Designing a nanobody against a bacterial DUF4258 domain-containing protein

The target, a bacterial DUF4258 domain-containing protein: MTFELTKHAREVLDERQIPIEWVERTMISPELRLPDPDDPDIERRFLRIPEFEGRVLRVAVNNKVVPELVISVFFDRNMRNKL

The starting nanobody (VHH): EVQLLESGGGEVQPGGSLRLSCAASGFTFSTYTMSWYRQAPGKQREWVSTILARGSTYYAESVKGRFTISRDNAKNTLYLQMSSLRAEDTAVYYCAAPLDLSPGGGPVVVRLTIYWGQGTLVTVKP

Backbone model:
Amino acid sequence: MTFELTKHAREVLDERQIPIEWVERTMISPELRLPDPDDPDIERRFLRIPEFEGRVLRVAVNNKVVPELVISVFFDRNMRNKL
Amino acid sequence: EVQLLESGGGEVQPGGSLRLSCAASGFTFSTYTMSWYRQAPGKQREWVSTILARGSTYYAESVKGRFTISRDNAKNTLYLQMSSLRAEDTAVYYCAAPLDLSPGGGPVVVRLTIYWGQGTLVTVKP
């Protein structure tokens, strides 16, 4: 499996000290996949991260390009307890 | 060429134990995070455990307390010690290496390729 990250997504990982491995898990084994409400080329993938108190990582992916491109990454407080 | 080779799978009774190995070559093993995943028939591939280059370990809730990930950097080998095995642990187990092969140009900075072994089958009898 190959995917890429934008400069912005990589900067967020560095600034917030999010291990790239958490993004990889979310890309491989998301608990939930939803289309982005505003962009038909973007899919949101969600995963609880056990080593970070079960907080939900959201990964926004452009799945219309190959390799798939991660646009943004952050912890989604609204999805806590909904997975 | 990156190569990962899993071994140690087999048939066990519930409550039994197995030790899986993954022999790695073609990259600097000691500097990379390594993971185990598994895939049961008809299911999505699922994360099991991760060990960082510096040795920190993490586990999925379903295996925490029963499985232990470890690495031997001198032998370029990843291990998964499984105990208290249950029927739901039946799956093909894969070792995984996320390698950063090159930065991209333009809006792309990092390209990640996740390399997989061929897998080793673990069967826990019902």

Every structure and binding outcome here was computed, and none was measured. Residues are numbered sequentially along each chain, without an antibody numbering scheme.

Let us begin with the site, which had two main parts. Along the target's N-terminal strand, the binder's CDR3 residues Val110, Leu112 and Ile114 made backbone hydrogen bonds with Leu5, Phe3 and Met1, while binder Arg111 formed a salt bridge with target Glu4. Beside that strand, a target helix presented Glu21, Glu24, Arg25 and Ile28 to the binder's loops and framework. Farther out, binder Tyr58 rested against target Glu51.

Round 1. T33S+S56I+P98A+I114V was predicted to bind far worse than the starting design. Binder Thr33 in CDR1 had lain against target Glu21, Pro98 in CDR3 had grazed Glu24, and Ile114 had covered Met1, Glu24 and Ile28. Ser56 in CDR2 had no lasting contact. The variant could not be placed reliably, so we cannot say which mutation did the damage.

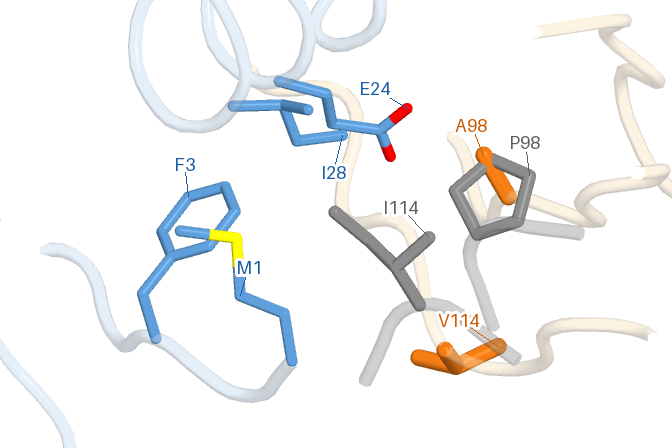
I114V+P98A near target Met1, Phe3, Glu24 and Ile28, with old side chains gray, new ones orange and target residues blue. Each close-up shows one of several predicted models, with close polar atoms joined by dashes; the text counts only contacts that most of the models share.

Round 2. T33S+P98L+P107S+I114V was predicted to bind far better than the start and became the best design so far. On the binder, Ser33 gained a hydrogen bond to target Glu21, and Leu52 settled against the same glutamate. Leu98 reached target Ile20 and Glu24, while Ser107 gave up a faint contact with Lys7. Val114 kept its backbone bond to target Met1 but lost the packing there. Since T33S+I114V also appeared in round 1, that pair did not guarantee a gain. Fuller packing at binder position 98 was a plausible contributor, though no mutation was isolated.

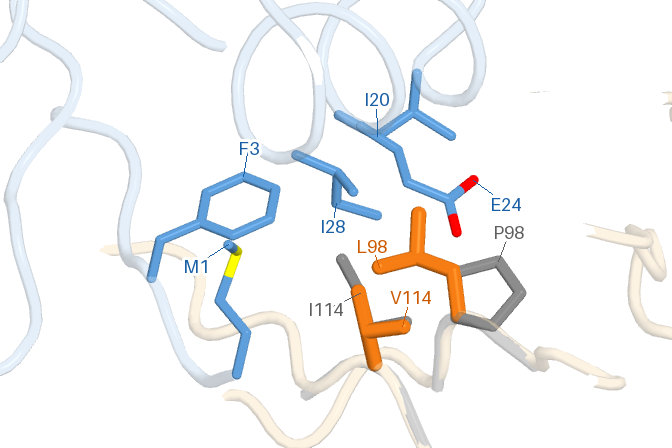
I114V+P98L with target Met1, Phe3, Ile20, Glu24 and Ile28.

Round 3. With S33H+S35Y+V108Q+V114N, predicted binding was much weaker, and the mutations were dropped. Binder Ser33 and Ser35 had faced target Glu21 and Glu24, while Val108 had made a backbone bond with Lys7. No dependable arrangement emerged for the variant. Rings replacing two small serines may have crowded the helix, and a polar Asn114 may have suited the target's nonpolar Ile28 poorly.

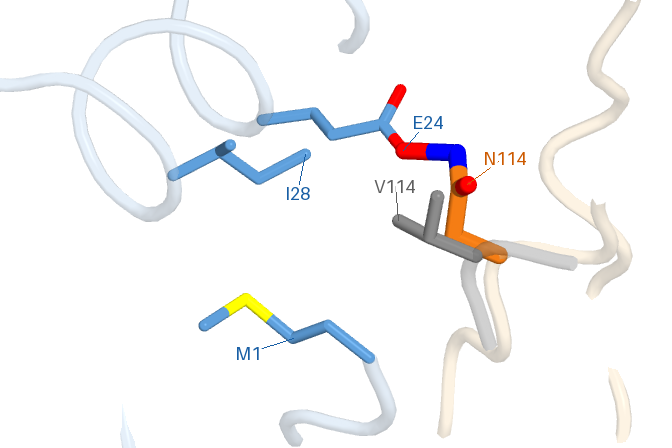
V114N beside target Met1, Glu24 and Ile28.

Round 4. S35V+T50H+R111K+T113L was computed to be strongly unfavorable, leaving the round 2 design in place. Binder Ser35 and Thr50 had only brushed the target helix, whereas Arg111 had paired with target Glu4 and Thr113 had hydrogen-bonded to Thr2. Lysine preserved the charge, leucine removed a hydroxyl, and histidine added bulk near the helix. Without a trustworthy complex, their effects could not be separated.

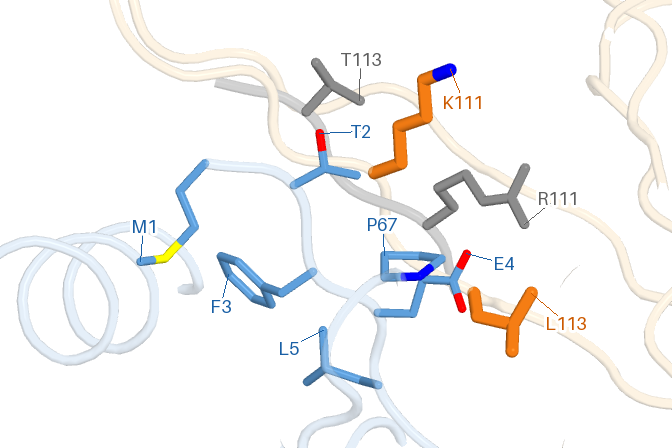
R111K+T113L along target Met1 through Leu5, with Pro67.

Round 5. L98V had a positive predicted effect and was carried forward. The shorter CDR3 side chain let go of target Ile20 but stayed on Glu24. Elsewhere, binder Val110 gained packing against target Leu5, and Val114 traded Glu24 for Met1. Notice that the mutated residue itself touched less of the target. A compact valine may have let the rest of the loop sit more snugly along the strand.

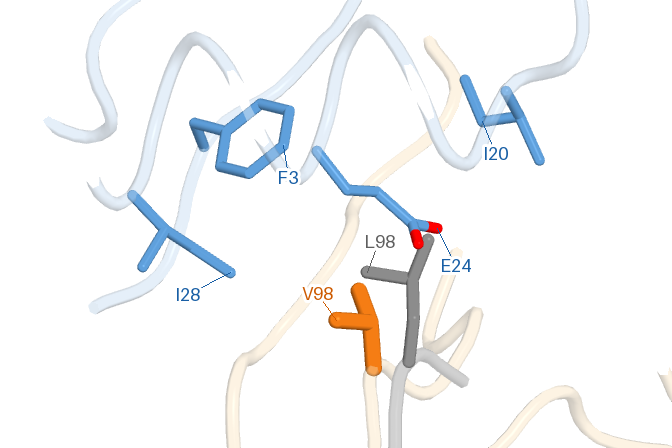
L98V among target Phe3, Ile20, Glu24 and Ile28.

Round 6. T113E left predicted binding about the same and was not kept. Binder Thr113 lost its hydrogen bond to target Thr2, and the glutamate made only glancing contact with Met1 and Thr2. That bond apparently contributed little, as often happens when water can satisfy the same groups.

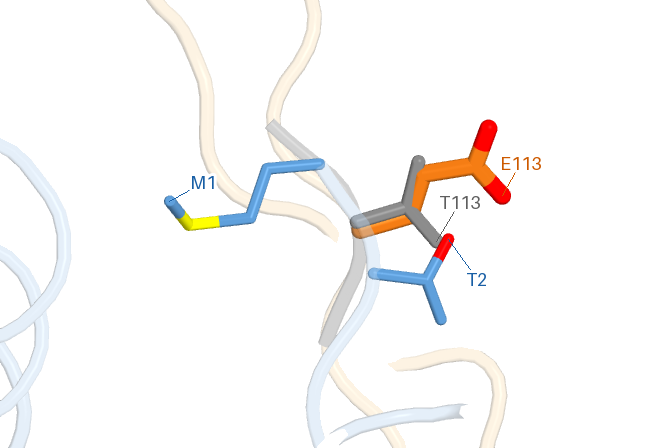
T113E next to target Met1 and Thr2.

Round 7. T50S+Y58H+V110I+R111V was expected to hurt binding badly, so the round 5 design stood. In CDR2, Thr50 had skimmed target Arg25 and Tyr58 had met Glu51. In CDR3, Val110 had nestled against target Leu5 and Arg10, and Arg111 against Thr2 and Glu4. Valine could not replace arginine's salt bridge to Glu4, which made R111V a reasonable suspect, but it came with three other mutations and the variant's placement was uncertain.

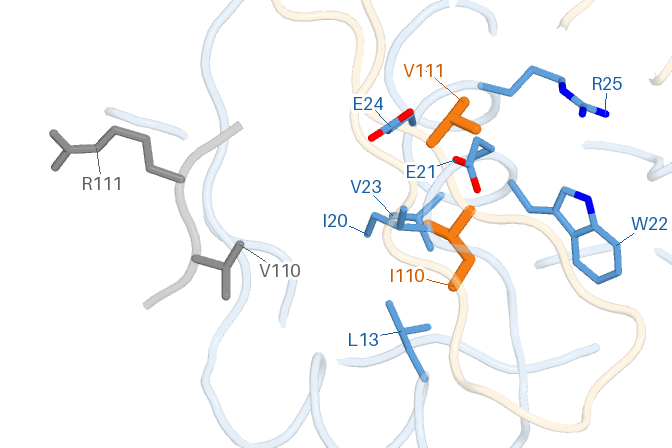
V110I+R111V, shown with target Leu13 and Ile20 through Arg25.

Round 8. T113K was computed to be favorable, giving a new best design so far. Like the glutamate before it, binder Lys113 gave up the hydrogen bond to target Thr2 and hardly touched Met1 or Thr2. The contacts did not explain the gain. A positive charge may have complemented nearby acidic target residues such as Glu4, although a negative charge here had carried no clear penalty.

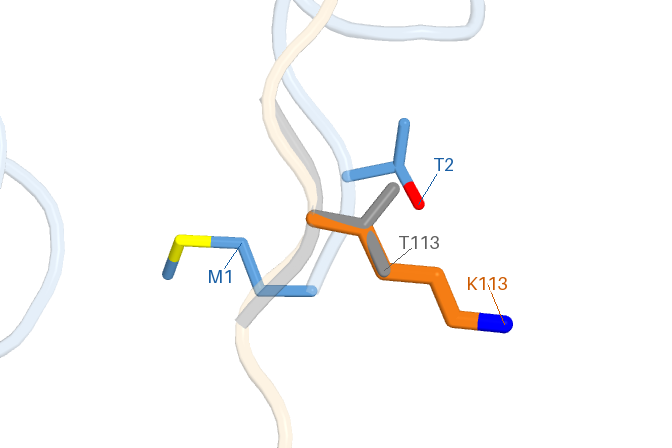
T113K next to target Met1 and Thr2.

Round 9. V114P made predicted binding far weaker and was discarded. Binder Val114 had packed against target Met1 and Ile28 and shared a backbone hydrogen bond with Met1. Proline has no amide hydrogen and restricts the backbone, so it probably disrupted this end of the strand pairing. The variant found no convincing position on the target.

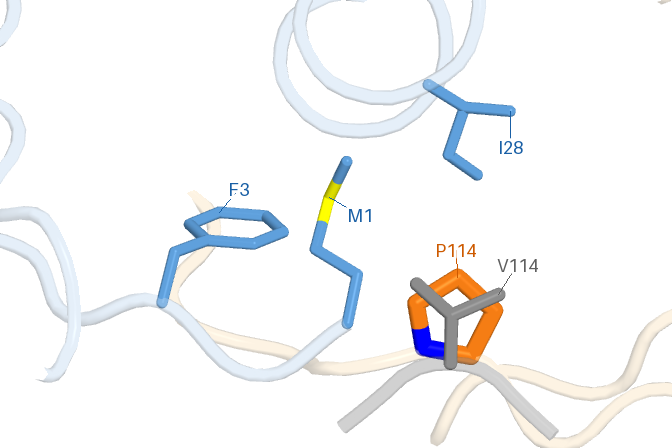
V114P with target Met1, Phe3 and Ile28.

Round 10. V98A had a large negative predicted effect, and valine stayed. Binder Ala98 still touched target Glu24, so the contacts alone offered no explanation. Removing two methyl groups may have loosened the packing against the helix or weakened support for CDR3. This also made Ala98 a candidate cause of the loss in round 1.

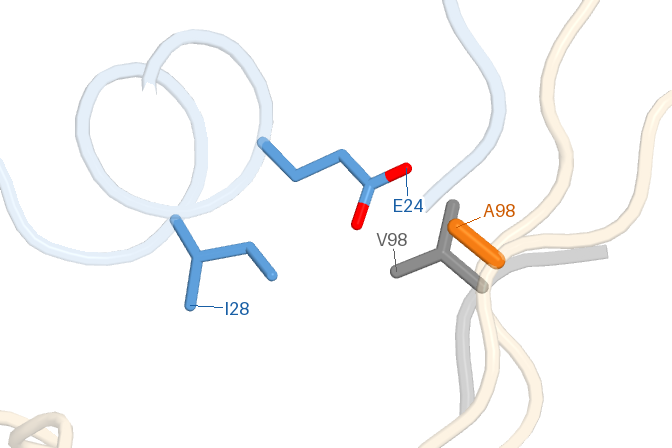
V98A beside target Glu24 and Ile28.

Round 11. Y58N+V98Y+V110Y+K113Y was predicted to bind much worse and was set aside. It removed the binder's ring beside target Glu51 and put three tyrosines into CDR3. Two replaced valines that had fitted against target Glu24 and against Leu5 and Arg10, and the third replaced the lightly engaged Lys113. Crowding seemed likely, but there was no reliable complex in which to check it.

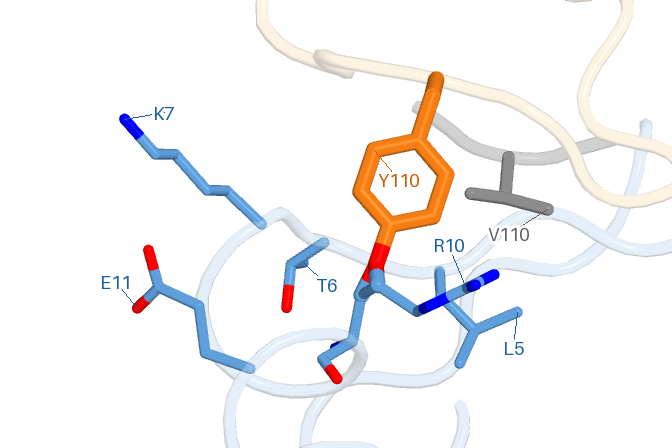
V110Y among target Leu5, Thr6, Lys7, Arg10 and Glu11.

Round 12. Y58D was computed to be roughly neutral, and the round 8 design remained the best design so far. Binder Asp58 still contacted target Glu51, bringing two negative charges close together, while binder Glu61 gained contact with target Pro50. Solvent may have screened the repulsion, or the new contact may have offset it.

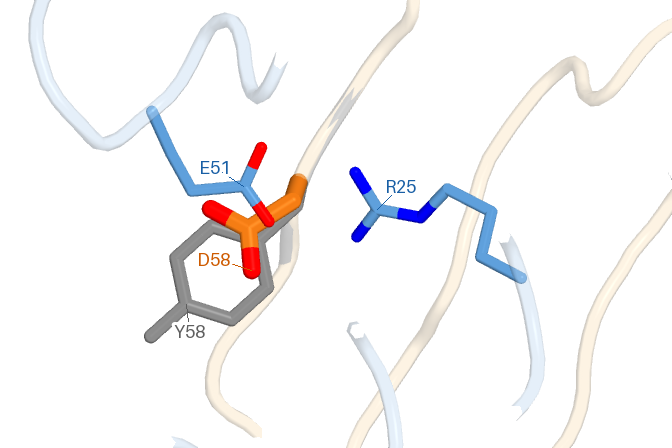
Y58D near target Arg25 and Glu51.

Round 13. V114Y was expected to hurt binding severely and was not adopted. Binder Val114 had fitted against target Met1 and Ile28, whereas the tyrosine variant had no well-defined binding mode. Unlike proline, tyrosine can still donate a backbone hydrogen bond, so the likelier problem was a ring too large for the space.

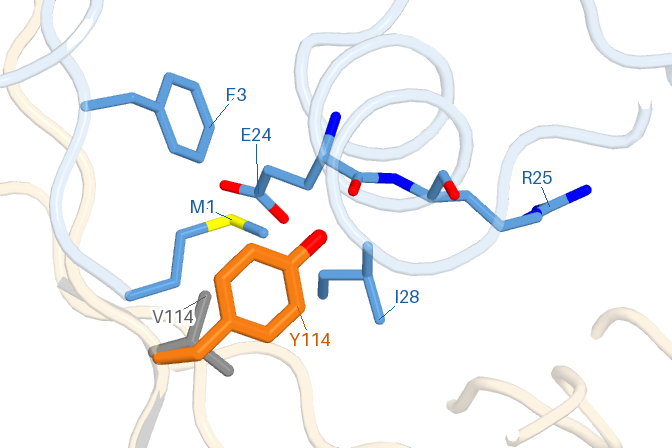
V114Y with target Met1, Phe3, Glu24, Arg25 and Ile28.

Round 14. T50V made essentially no difference to predicted binding, so threonine was retained. Binder Thr50 had only skimmed target Arg25. Valine, similar in shape but nonpolar, leaned on Glu21 instead, and binder Tyr37 picked up target Ser29. Added contacts, we see, did not necessarily improve the prediction.

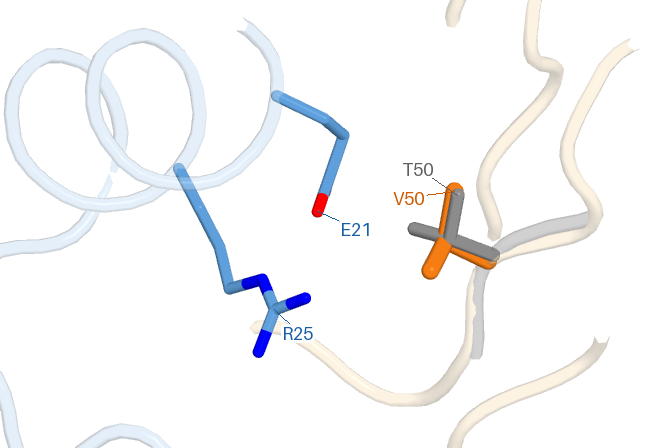
T50V near target Glu21 and Arg25.

Round 15. V98R was computed to be highly unfavorable and was rejected. Binder Val98 had sat against target Glu24, so we might have imagined a new salt bridge, yet no credible complex formed. Arginine was probably too long, or too costly to shield from water, at a position where compact valine had done well.

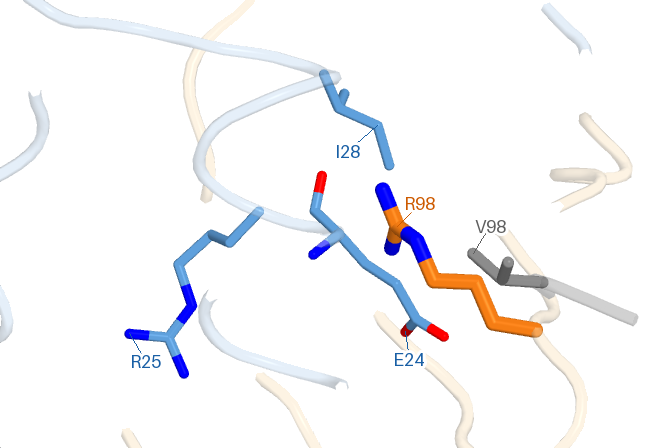
V98R with target Glu24, Arg25 and Ile28.

Round 16. For T31S+S56V+V98A+K113E, predicted binding was far weaker, and nothing was carried forward. Binder positions 31 and 56 had no persistent target contact before or after. Ala98 stayed on target Glu24, and Glu113, like lysine, merely brushed Met1 and Thr2. V98A alone had caused a large drop in round 10 and could account for this one, perhaps compounded by the loss of Lys113.

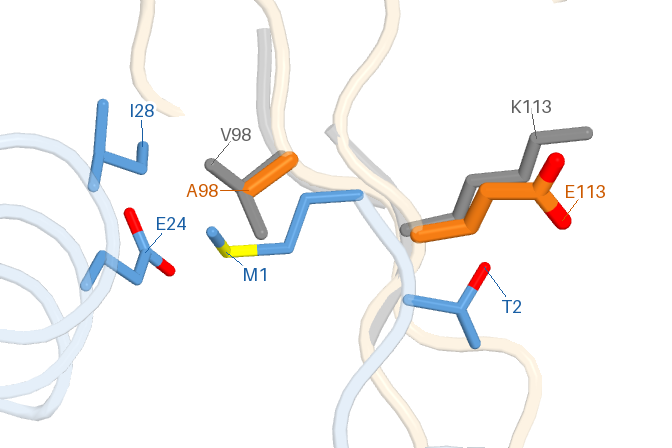
V98A+K113E with target Met1, Thr2, Glu24 and Ile28.

Round 17. Y58W+V108Y+R111K+V114I was predicted to bind about as well as the best design so far and did not replace it. Binder Trp58 spread beyond target Glu51 onto Pro19, Glu21 and Trp22. Binder Tyr108 added a backbone bond to target Lys7, Ile114 reached Phe3, and Glu61 met Pro50. Lys111 stayed against target Thr2 and Glu4 but lost the salt bridge. Gains and losses may have cancelled, or each may have been small.

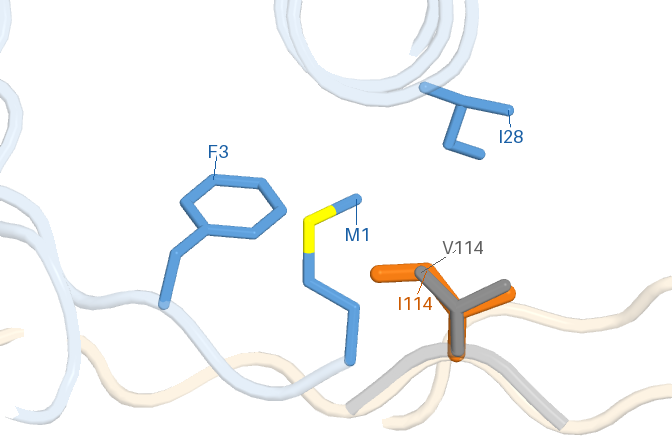
V114I with target Met1, Phe3 and Ile28.

The best design overall came from round 8. It carried T33S+P98V+P107S+T113K+I114V and was predicted to bind far better than the start, with a confidently modelled interface.

Its sequence: EVQLLESGGGEVQPGGSLRLSCAASGFTFSTYSMSWYRQAPGKQREWVSTILARGSTYYAESVKGRFTISRDNAKNTLYLQMSSLRAEDTAVYYCAAVLDLSPGGGSVVVRLKVYWGQGTLVTVKP

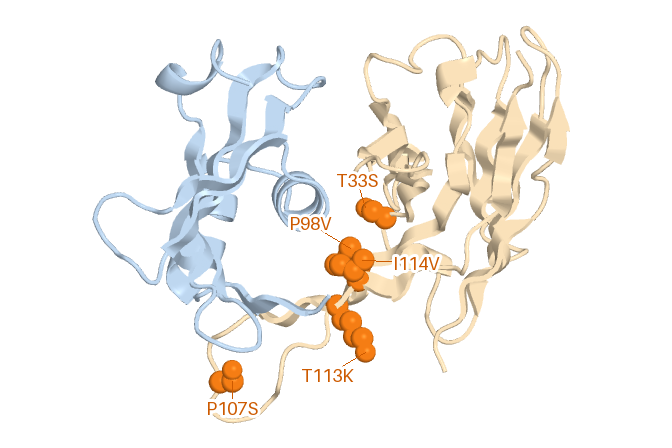
The whole final complex, with the target pale blue, the binder pale orange and side chains that differ from the start as orange spheres.

So what does this target want from a binder? The predictions favored a CDR3 paired with the target's N-terminal strand through the backbones of Val110, Leu112 and Val114, with their nonpolar side chains covering target Met1, Phe3, Leu5, Ile20 and Ile28. Binder Arg111 supplied a salt bridge to target Glu4, though lysine was tolerated in one combination. On the helix, binder Ser33 and Leu52 met target Glu21, while the framework aromatics Tyr37, Trp47 and Trp116 covered Arg25 and Ile28. Those helix contacts were never tested singly.

The clearest predicted preferences on the binder were valine at 98, lysine at 113, and a modest branched side chain, valine or perhaps isoleucine, at 114. Positions 50 and 58 each tolerated a single substitution without benefit. The predictions argued against shrinking position 98 to alanine or extending it to arginine, and against either proline or a bulky tyrosine at 114.